Student: The target is a PaREP1 family protein from the TACK group.

Target sequence: MGESSKILTASDVLIEEADDLLSKGDITQASEKYYKAAEESIKLLVKILDIKEIMEKVEKDGYWDLGTLDEAVQKISEKVKKSEVFEYWMSAVAILTANLSVDELENEAKEVRKLVRIADEIVNSGMA

Starting antibody Fv, with each chain numbered sequentially: VH: EVQLVQSGAEVKKPGSSVKVSCKASGGDFRIHAFSWVRQAPGQGLEWMGVIYLLFHYINYAQKFQGRVTITADESTSTAYMELSSLRSEDTAVYYCARHGYLSPSFSALEYWGQGTLVTVSS VL: NFMLTQPHSVSESPGKTVTISCTRSSGSIDDSFVQWYQQRPGSAPTTVIYDNNRRPSGVPDRFSGSIDSSSNSASLTISGLKTEDEADYYCQSSQRGKGIMVFGGGTKLTVL

Here is the predicted structure of the unmutated complex.
């Protein structure tokens, strides 16, 4: 059987929407979508990697905040043995908090896409 | 509007430590990254390390690993660099500088402190 | 771990154009943005080019930056040279994935 079935995540959709918005010069909305894609990938990875400390904290608190997301990324990077995951997340936070130019946003968005790709690889690996 | 004001010049003996402060004003201290850069007399710029305040993440140049400590006090908007086991070749002007935005790819050092001369003499 | 190599000095006459090179020893110059700093004697550096080719407010348009991927280098070009351009110039980039800043060795520009 060929590799014809891939799971598209919420993050994949958000990346496509962000790319379209950026191509139209809508930096603000593109930035929101790129950041959201990173956030959704973190939440997905916490669930798939069964990071209980984070899931329990979110269940108790009833919400995610930036501190919880930072902590989650640290645990994800340890679990997948890729320290660069934290750097990809730092790029997502830059997109959220800074007023990036188009060129700066394109540069940081490459890193967000790498984070989404890691989540996709783990999801599709579980299917294989 | 953004200003970085550093502590005054210091004269130190070999083997001692120095702690340089860098007070930031005119911006939101917590969402920025600060680097320390030194320049020996007649020499080029040398990056020492960075602190990313929002992440509580610190990274040091390999040359200074084990001798440099970078910290910050958010309540006073002040970054610090401490260099230990001083030698005569550590005689330099030490700059703090703020990055334009948080990024692992490093944005430009947009604002620079006035520099702090540290002289290490026997 | 890479180095950024600059010529030690360059000189040119007022009104002319000078180009200062910055060559990356390993990995691609395209991996990260290149910045350029100007430093006059006794002063802290100031940014003249960021993000490869952008100018901060207040920097004249006779300053320009460029990237040459084939030679793995960046260049600072100053046209219409003025005596006030006499300074040391540093390029700077970073090593992606390691969180390390790298400065070039610096170039002394003399305007004769």
């Amino acid at each position: 059987m060929g590799e014809s079935s891939k799971i598209l995540t919420a993050s994949d959709v958000l990346i496509e929407e962000a790319d379209d918005l950026l191509s139209k010069g809508d930096i603000t909305q593109a930035s929101e979508k790129y950041y959201k894609a990173a956030e959704e990938s973190i939440k997905l990875l916490v669930k798939i990697l069964d990071i209980k400390e984070i899931m329990e904290k979110v269940e108790k608190d009833g919400y995610w905040d930036l501190g919880t997301l930072d902590e989650a990324v640290q645990k994800i990077s340890e679990k997948v043995k890729k320290s660069e995951v934290f750097e990809y997340w730092m790029s997502a936070v830059a997109i959220l908090t800074a007023n990036l130019s188009v060129d700066e946003l394109e540069n940081e968005a490459k890193e967000v896409r790498k984070l989404v790709r890691i989540a996709d690889e783990i999801v599709n690996s579980g299917m294989a | 509007e953004v200003q970085l004001v550093q502590s005054g010049a210091e004269v130190k003996k070999p083997g001692s430590s120095v702690k340089v402060s860098c007070k930031a004003s005119g911006g939101d201290f917590r969402i920025h990254a600060f680097s320390w850069v030194r320049q020996a007399p007649g020499q080029g710029l040398e990056w020492m390390g960075v602190i990313y305040l929002l992440f509580h993440y610190i990274n040091y140049a390999q040359k200074f690993q084990g001798r440099v400590t970078i910290t910050a006090d958010e309540s006073t908007s002040t970054a610090y660099m401490e260099l230990s086991s001083l030698r005569s070749e550590d005689t330099a002007v030490y700059y703090c500088a703020r990055h334009g935005y948080l990024s692992p790819s490093f944005s430009a050092l947009e604002y620079w402190g006035q520099g702090t001369l540290v002289t290490v003499s026997s | 771990n890479f180095m950024l190599t600059q010529p030690h000095s360059v000189s040119e006459s007022p009104g002319k154009t000078v180009t200062i090179s910055c060559t990356r020893s390993s990995g691609s110059i395209d991996d990260s943005f290149v910045q350029w700093y100007q430093q006059r004697p006794g002063s802290a550096p100031t940014t003249v080019i960021y993000d490869n080719n952008r100018r901060p407010s207040g920097v004249p348009d006779r300053f320009s930056g460029s990237i040459d991927s084939s030679s793995n280098s960046a260049s600072l070009t100053i046209s219409g040279l003025k005596t006030e351009d006499e300074a040391d110039y540093y390029c700077q980039s970073s090593q992606r994935g390691k969180g390390i800043m790298v400065f070039g060795g610096g170039t002394k520009l003399t305007v004769l």

Tutor: All structures and changes in binding here are predicted, not measured.

Student: Does heavy Tyr101Leu compromise recognition of the target?

Tutor: Yes, predicted recognition suffers badly. In the starting design, our baseline, this CDR-H3 tyrosine lies against target Ala94, Ala98, Leu100, Glu104 and Glu108, and hydrogen-bonds to Glu108. Leucine has neither the broad ring nor the hydroxyl, which may explain the loss, though the variant has no reliable pose to inspect.

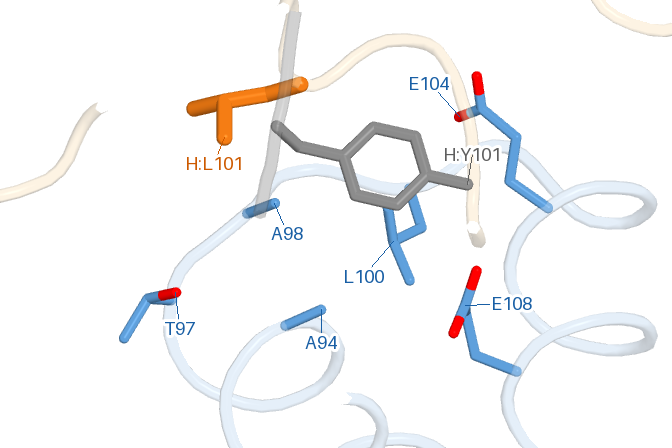
Heavy Tyr101Leu is laid onto the baseline pose, with the old side chain gray, the new one orange, and target Ala94, Thr97, Ala98, Leu100, Glu104 and Glu108 blue. In every panel, a dashed line is a polar contact in that particular model; the text counts only contacts that most of the models share.

Student: How does heavy Leu54Val with heavy Tyr101Pro look for binding?

Tutor: Very poor; predicted binding drops sharply. Heavy Leu54 in CDR-H2 normally touches target Leu66. Valine has less reach, while proline removes the tyrosine ring and constrains the backbone. The new contacts are uncertain, and neither change can be blamed alone.

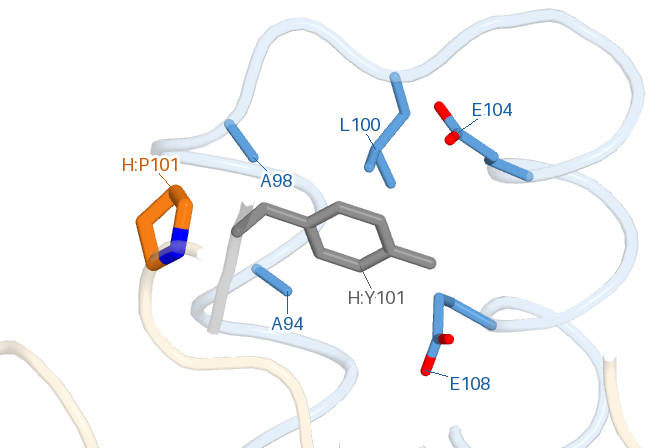
Heavy Tyr101Pro is shown with target Ala94, Ala98, Leu100, Glu104 and Glu108.

Student: Where does heavy Ser103His with light Arg96Asn stand relative to the baseline?

Tutor: Far behind in predicted binding. Heavy Ser103 hydrogen-bonds to target Glu108, and light Arg96 in CDR-L3 forms a salt bridge with target Glu111. Histidine may crowd the first site and asparagine removes the positive charge from the second, but no dependable pose shows which matters.

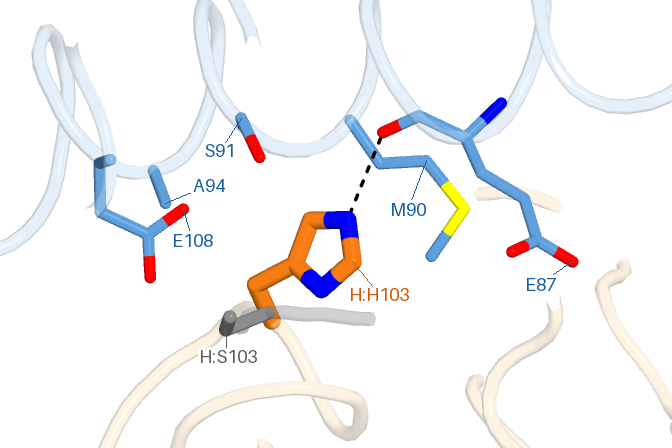
Heavy Ser103His is shown with target Glu87, Met90, Ser91, Ala94 and Glu108.

Student: What would you expect from heavy Pro104Asn?

Tutor: Expect weaker binding. The proline rests against target Glu87 and Met90, and its ring probably helps shape CDR-H3. A flexible, polar asparagine may do both jobs less well, although its placement is unresolved.

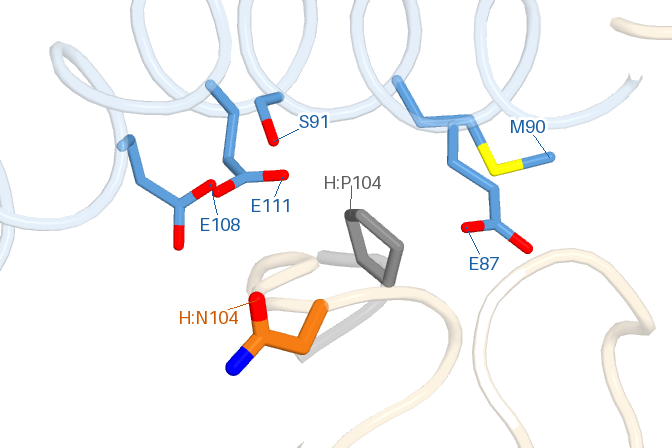
Heavy Pro104Asn is shown with target Glu87, Met90, Ser91, Glu108 and Glu111.

Student: Does heavy Phe55Leu compromise recognition?

Tutor: Yes, severely, according to the prediction. This CDR-H2 ring spans target Asp70, Phe86, Met90 and Val93, a mostly hydrophobic patch. The variant cannot be placed with confidence, but the smaller leucine plausibly covers that surface less well.

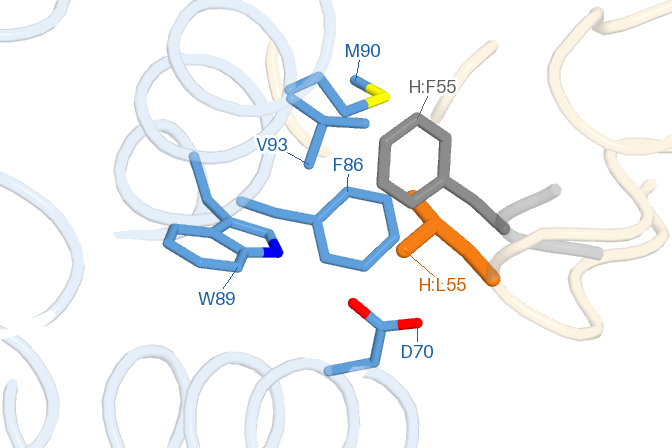
Heavy Phe55Leu is shown with target Asp70, Phe86, Trp89, Met90 and Val93.

Student: How does heavy Tyr101Phe look?

Tutor: Poor; computed binding deteriorates greatly. Only the hydroxyl is removed, yet no trustworthy pose remains. That suggests its hydrogen bond to target Glu108 matters in this baseline, and fits the leucine and proline designs, which also lack it.

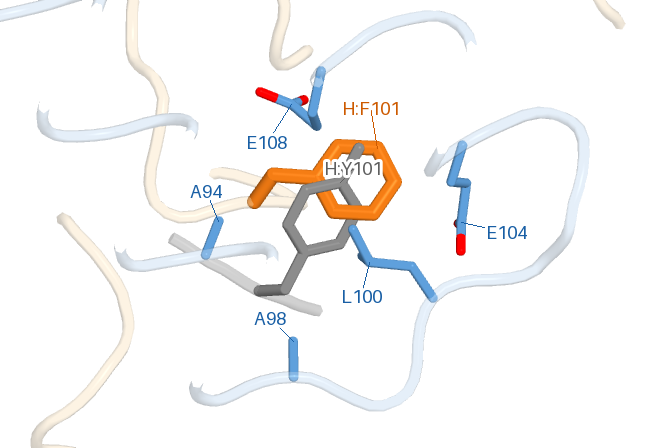
Heavy Tyr101Phe is shown with target Ala94, Ala98, Leu100, Glu104 and Glu108.

Student: Where does light Phe33Tyr stand against the baseline?

Tutor: About level in predicted binding, so it is not kept. The CDR-L1 phenylalanine touches target Glu104 and Asn107, while tyrosine retains only Asn107. Elsewhere, light Arg96 gains a salt bridge to target Glu87, and heavy Ser103 loses its hydrogen bond to target Glu108. Such gains and losses may cancel.

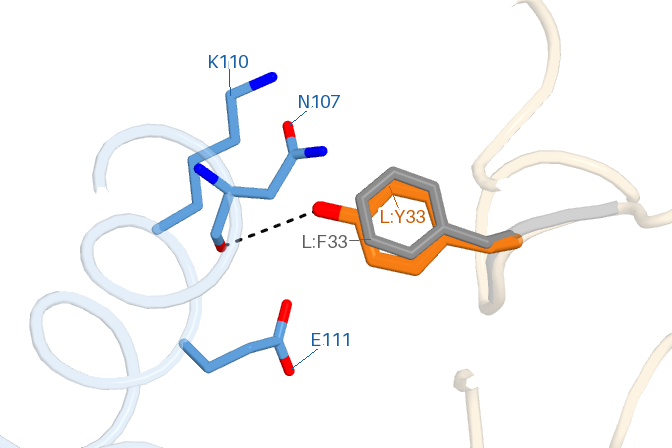
Light Phe33Tyr is shown with target Asn107, Lys110 and Glu111, with the old binder laid onto the new pose.

Student: What would you expect from light Phe33Leu?

Tutor: Expect roughly unchanged binding, so the baseline stays. Leucine only grazes target Asn107, while heavy Ser105 gains a hydrogen bond to target Glu87 and heavy Phe106 meets target Glu111. The ring at light position 33 seems dispensable here, perhaps because other contacts compensate.

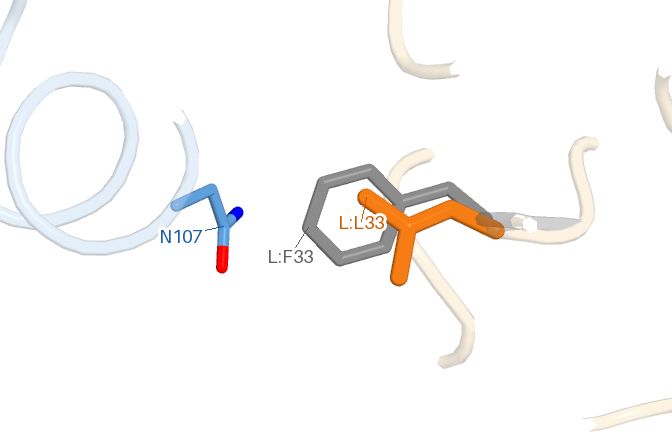
Light Phe33Leu is shown with target Asn107, with the old binder laid onto the new pose.

Student: Do heavy Ser103Arg and heavy Pro104Lys together compromise recognition?

Tutor: Yes, modelled recognition is far worse. Positive charges might seem suited to target Glu108 and Glu87, which the serine and proline respectively contact, but no convincing pose emerges. Long side chains may not fit where compact ones sit, though their effects cannot be separated.

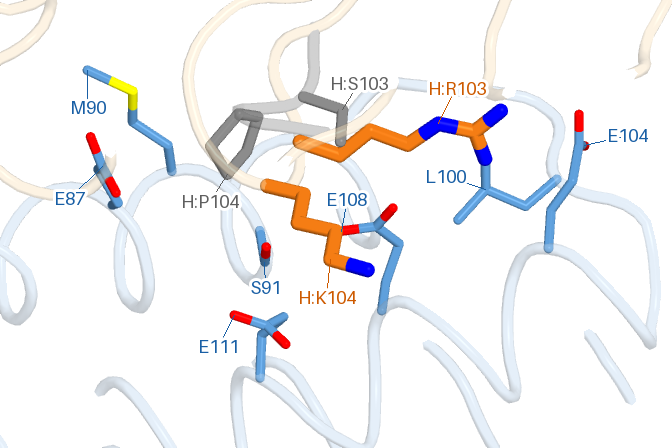
Heavy Ser103Arg and Pro104Lys are shown with target residues including Glu87, Met90, Glu108 and Glu111.

Student: How does heavy Phe106Gly look for binding?

Tutor: Very promising: predicted binding improves greatly, and this becomes the baseline. Neither residue makes a steady target contact, so the contacts do not explain it. Removing the ring might let CDR-H3 settle more favorably, but that is conjecture.

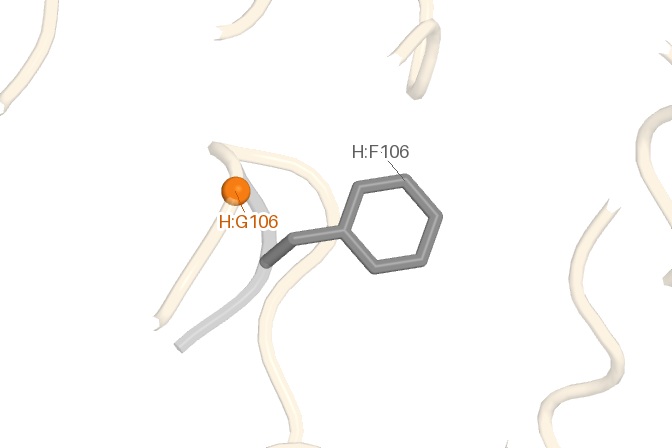
Heavy Phe106Gly is shown with no target residue close enough to draw.

Student: Where does light Phe33Tyr stand against this new baseline?

Tutor: Ahead in predicted binding, and it is carried forward. Phenylalanine here touches target Asp103, Glu104 and Asn107, whereas tyrosine hydrogen-bonds to Asn107, plausibly a better match for this polar patch. The pose also shifts: light Tyr50 gains a hydrogen bond to target Glu104 and heavy Leu102 meets target Met90, while heavy Tyr52 and Tyr57 lose contacts. A change that is neutral in one design can evidently help in another.

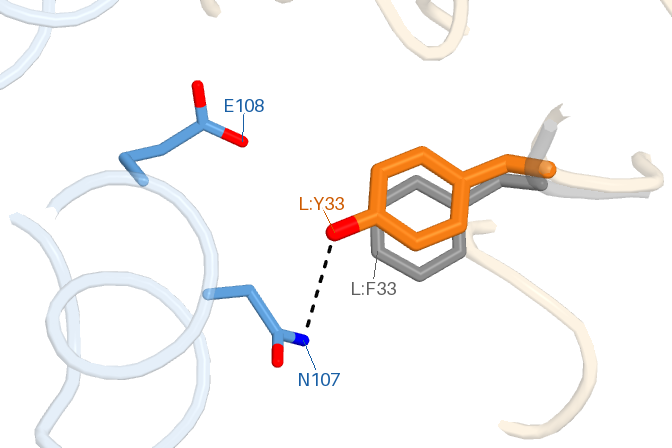
Light Phe33Tyr is shown with target Asn107 and Glu108, with the old binder laid onto the new pose.

Student: What would you expect from heavy Phe55Leu now?

Tutor: Expect weaker binding. Phenylalanine covers target Phe86, Met90 and Val93, while leucine reaches only Met90, in a different pose. Both designs with this change suggest that the patch prefers a broad aromatic side chain.

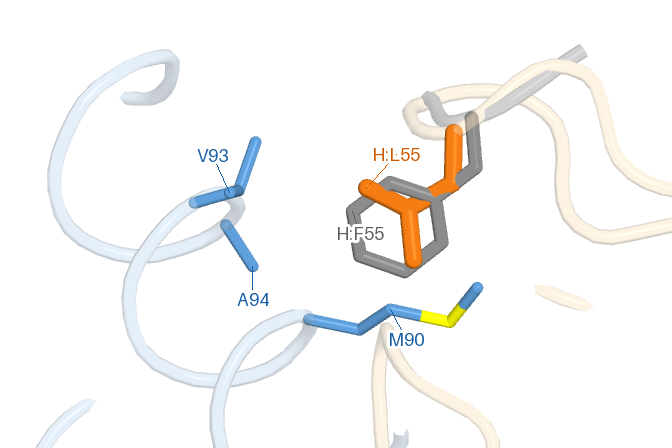
Heavy Phe55Leu is shown with target Met90, Val93 and Ala94, with the old binder laid onto the new pose.

Student: Does heavy Pro104His compromise recognition?

Tutor: Yes, the predicted loss is large. Histidine keeps proline's contacts with target Glu87 and Glu111 but loses Met90. The pose shifts, and heavy Tyr101 no longer rests against target Leu100, Glu104 or Glu108. Proline may therefore position the surrounding loop, consistent with the asparagine and lysine designs.

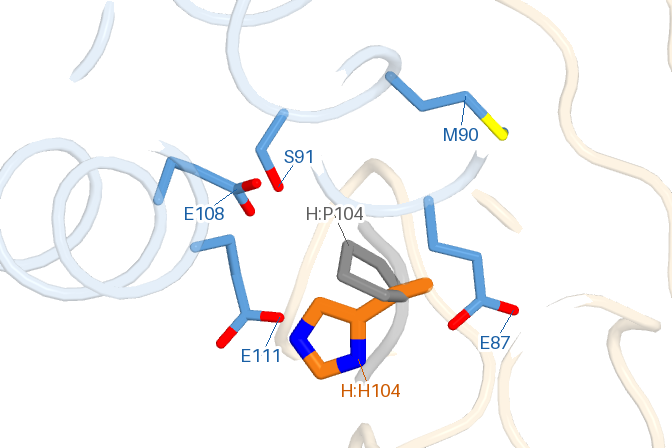
Heavy Pro104His is shown with target Glu87, Met90, Ser91, Glu108 and Glu111.

Student: How does heavy Gly100Arg with light Arg54Lys look?

Tutor: Promising: computed binding improves, and both changes join the baseline. Heavy Gly100 has no steady contact, but arginine there forms a salt bridge with target Glu104. Light Arg54 in CDR-H2's light-chain counterpart, CDR-L2, pairs with that glutamate beforehand; its lysine replacement pairs with target Asp103 instead. Both acids now have a partner, which may explain the gain. Heavy Tyr101 also recovers its hydrogen bond to target Glu108, although some CDR-H3 packing is lost. Neither change can take sole credit.

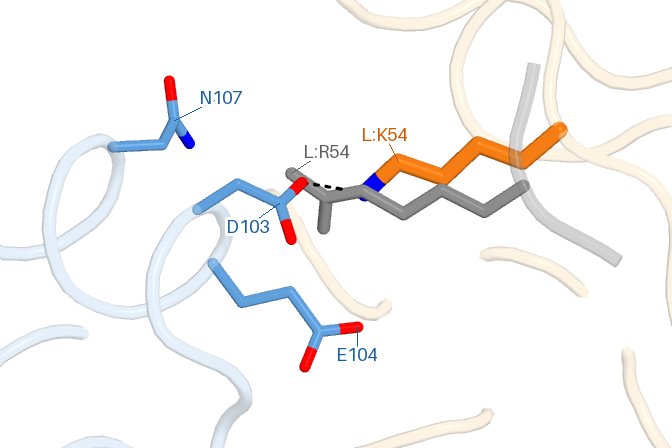
Light Arg54Lys is shown with target Asp103, Glu104 and Asn107.

Student: Where does heavy Leu54Ile stand relative to the baseline?

Tutor: Level in predicted binding, so leucine stays. Both isomers touch target Leu66, suggesting that either hydrophobic shape serves. Heavy Ser103 gains contact with target Ser91, while heavy Leu102 loses target Val93 and Ala94.

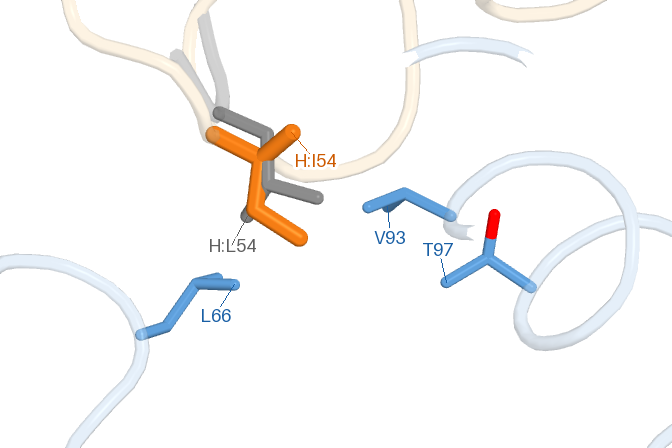
Heavy Leu54Ile is shown with target Leu66, Val93 and Thr97.

Student: Which design ranks best overall?

Tutor: The one carrying heavy Gly100Arg and Phe106Gly with light Phe33Tyr and Arg54Lys. Its predicted binding is far better than the starting design's, and its interface is modelled with confidence.

Its sequence is: VH: EVQLVQSGAEVKKPGSSVKVSCKASGGDFRIHAFSWVRQAPGQGLEWMGVIYLLFHYINYAQKFQGRVTITADESTSTAYMELSSLRSEDTAVYYCARHRYLSPSGSALEYWGQGTLVTVSS VL: NFMLTQPHSVSESPGKTVTISCTRSSGSIDDSYVQWYQQRPGSAPTTVIYDNNKRPSGVPDRFSGSIDSSSNSASLTISGLKTEDEADYYCQSSQRGKGIMVFGGGTKLTVL

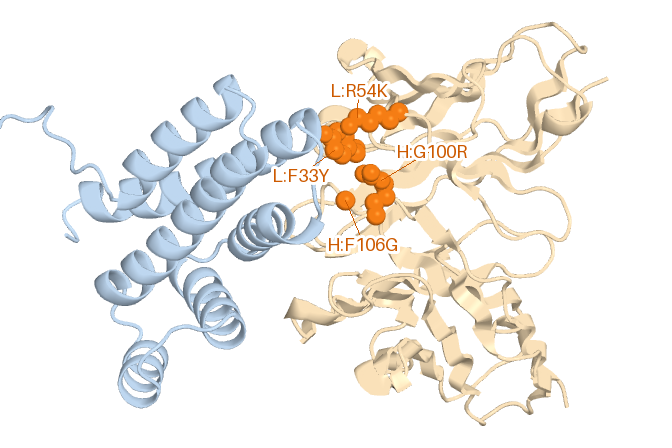
The whole complex shows the target in pale blue and the binder in pale orange, with side chains that differ from the start as orange spheres.

Student: What does this target want from a binder?

Tutor: The predictions favor aromatic coverage of its helices: heavy Phe55 over target Phe86, Met90 and Val93, and heavy Tyr101 over target Ala94, Ala98 and the loop residue Leu100, with its hydroxyl available to target Glu108. They also favor compact, rigid heavy Pro104 beside target Glu87 and Met90, and glycine over phenylalanine at heavy 106. Heavy 54 accepts leucine or isoleucine.

Around that core, they favor polar partners: light Tyr33 for target Asn107, heavy Arg100 and light Lys54 together for target Glu104 and Asp103, and probably light Arg96 for target Glu87 and Glu111. They argue against trimming heavy Phe55 or Tyr101, replacing heavy Pro104, or putting long side chains at both heavy 103 and 104, even when their charge complements the target.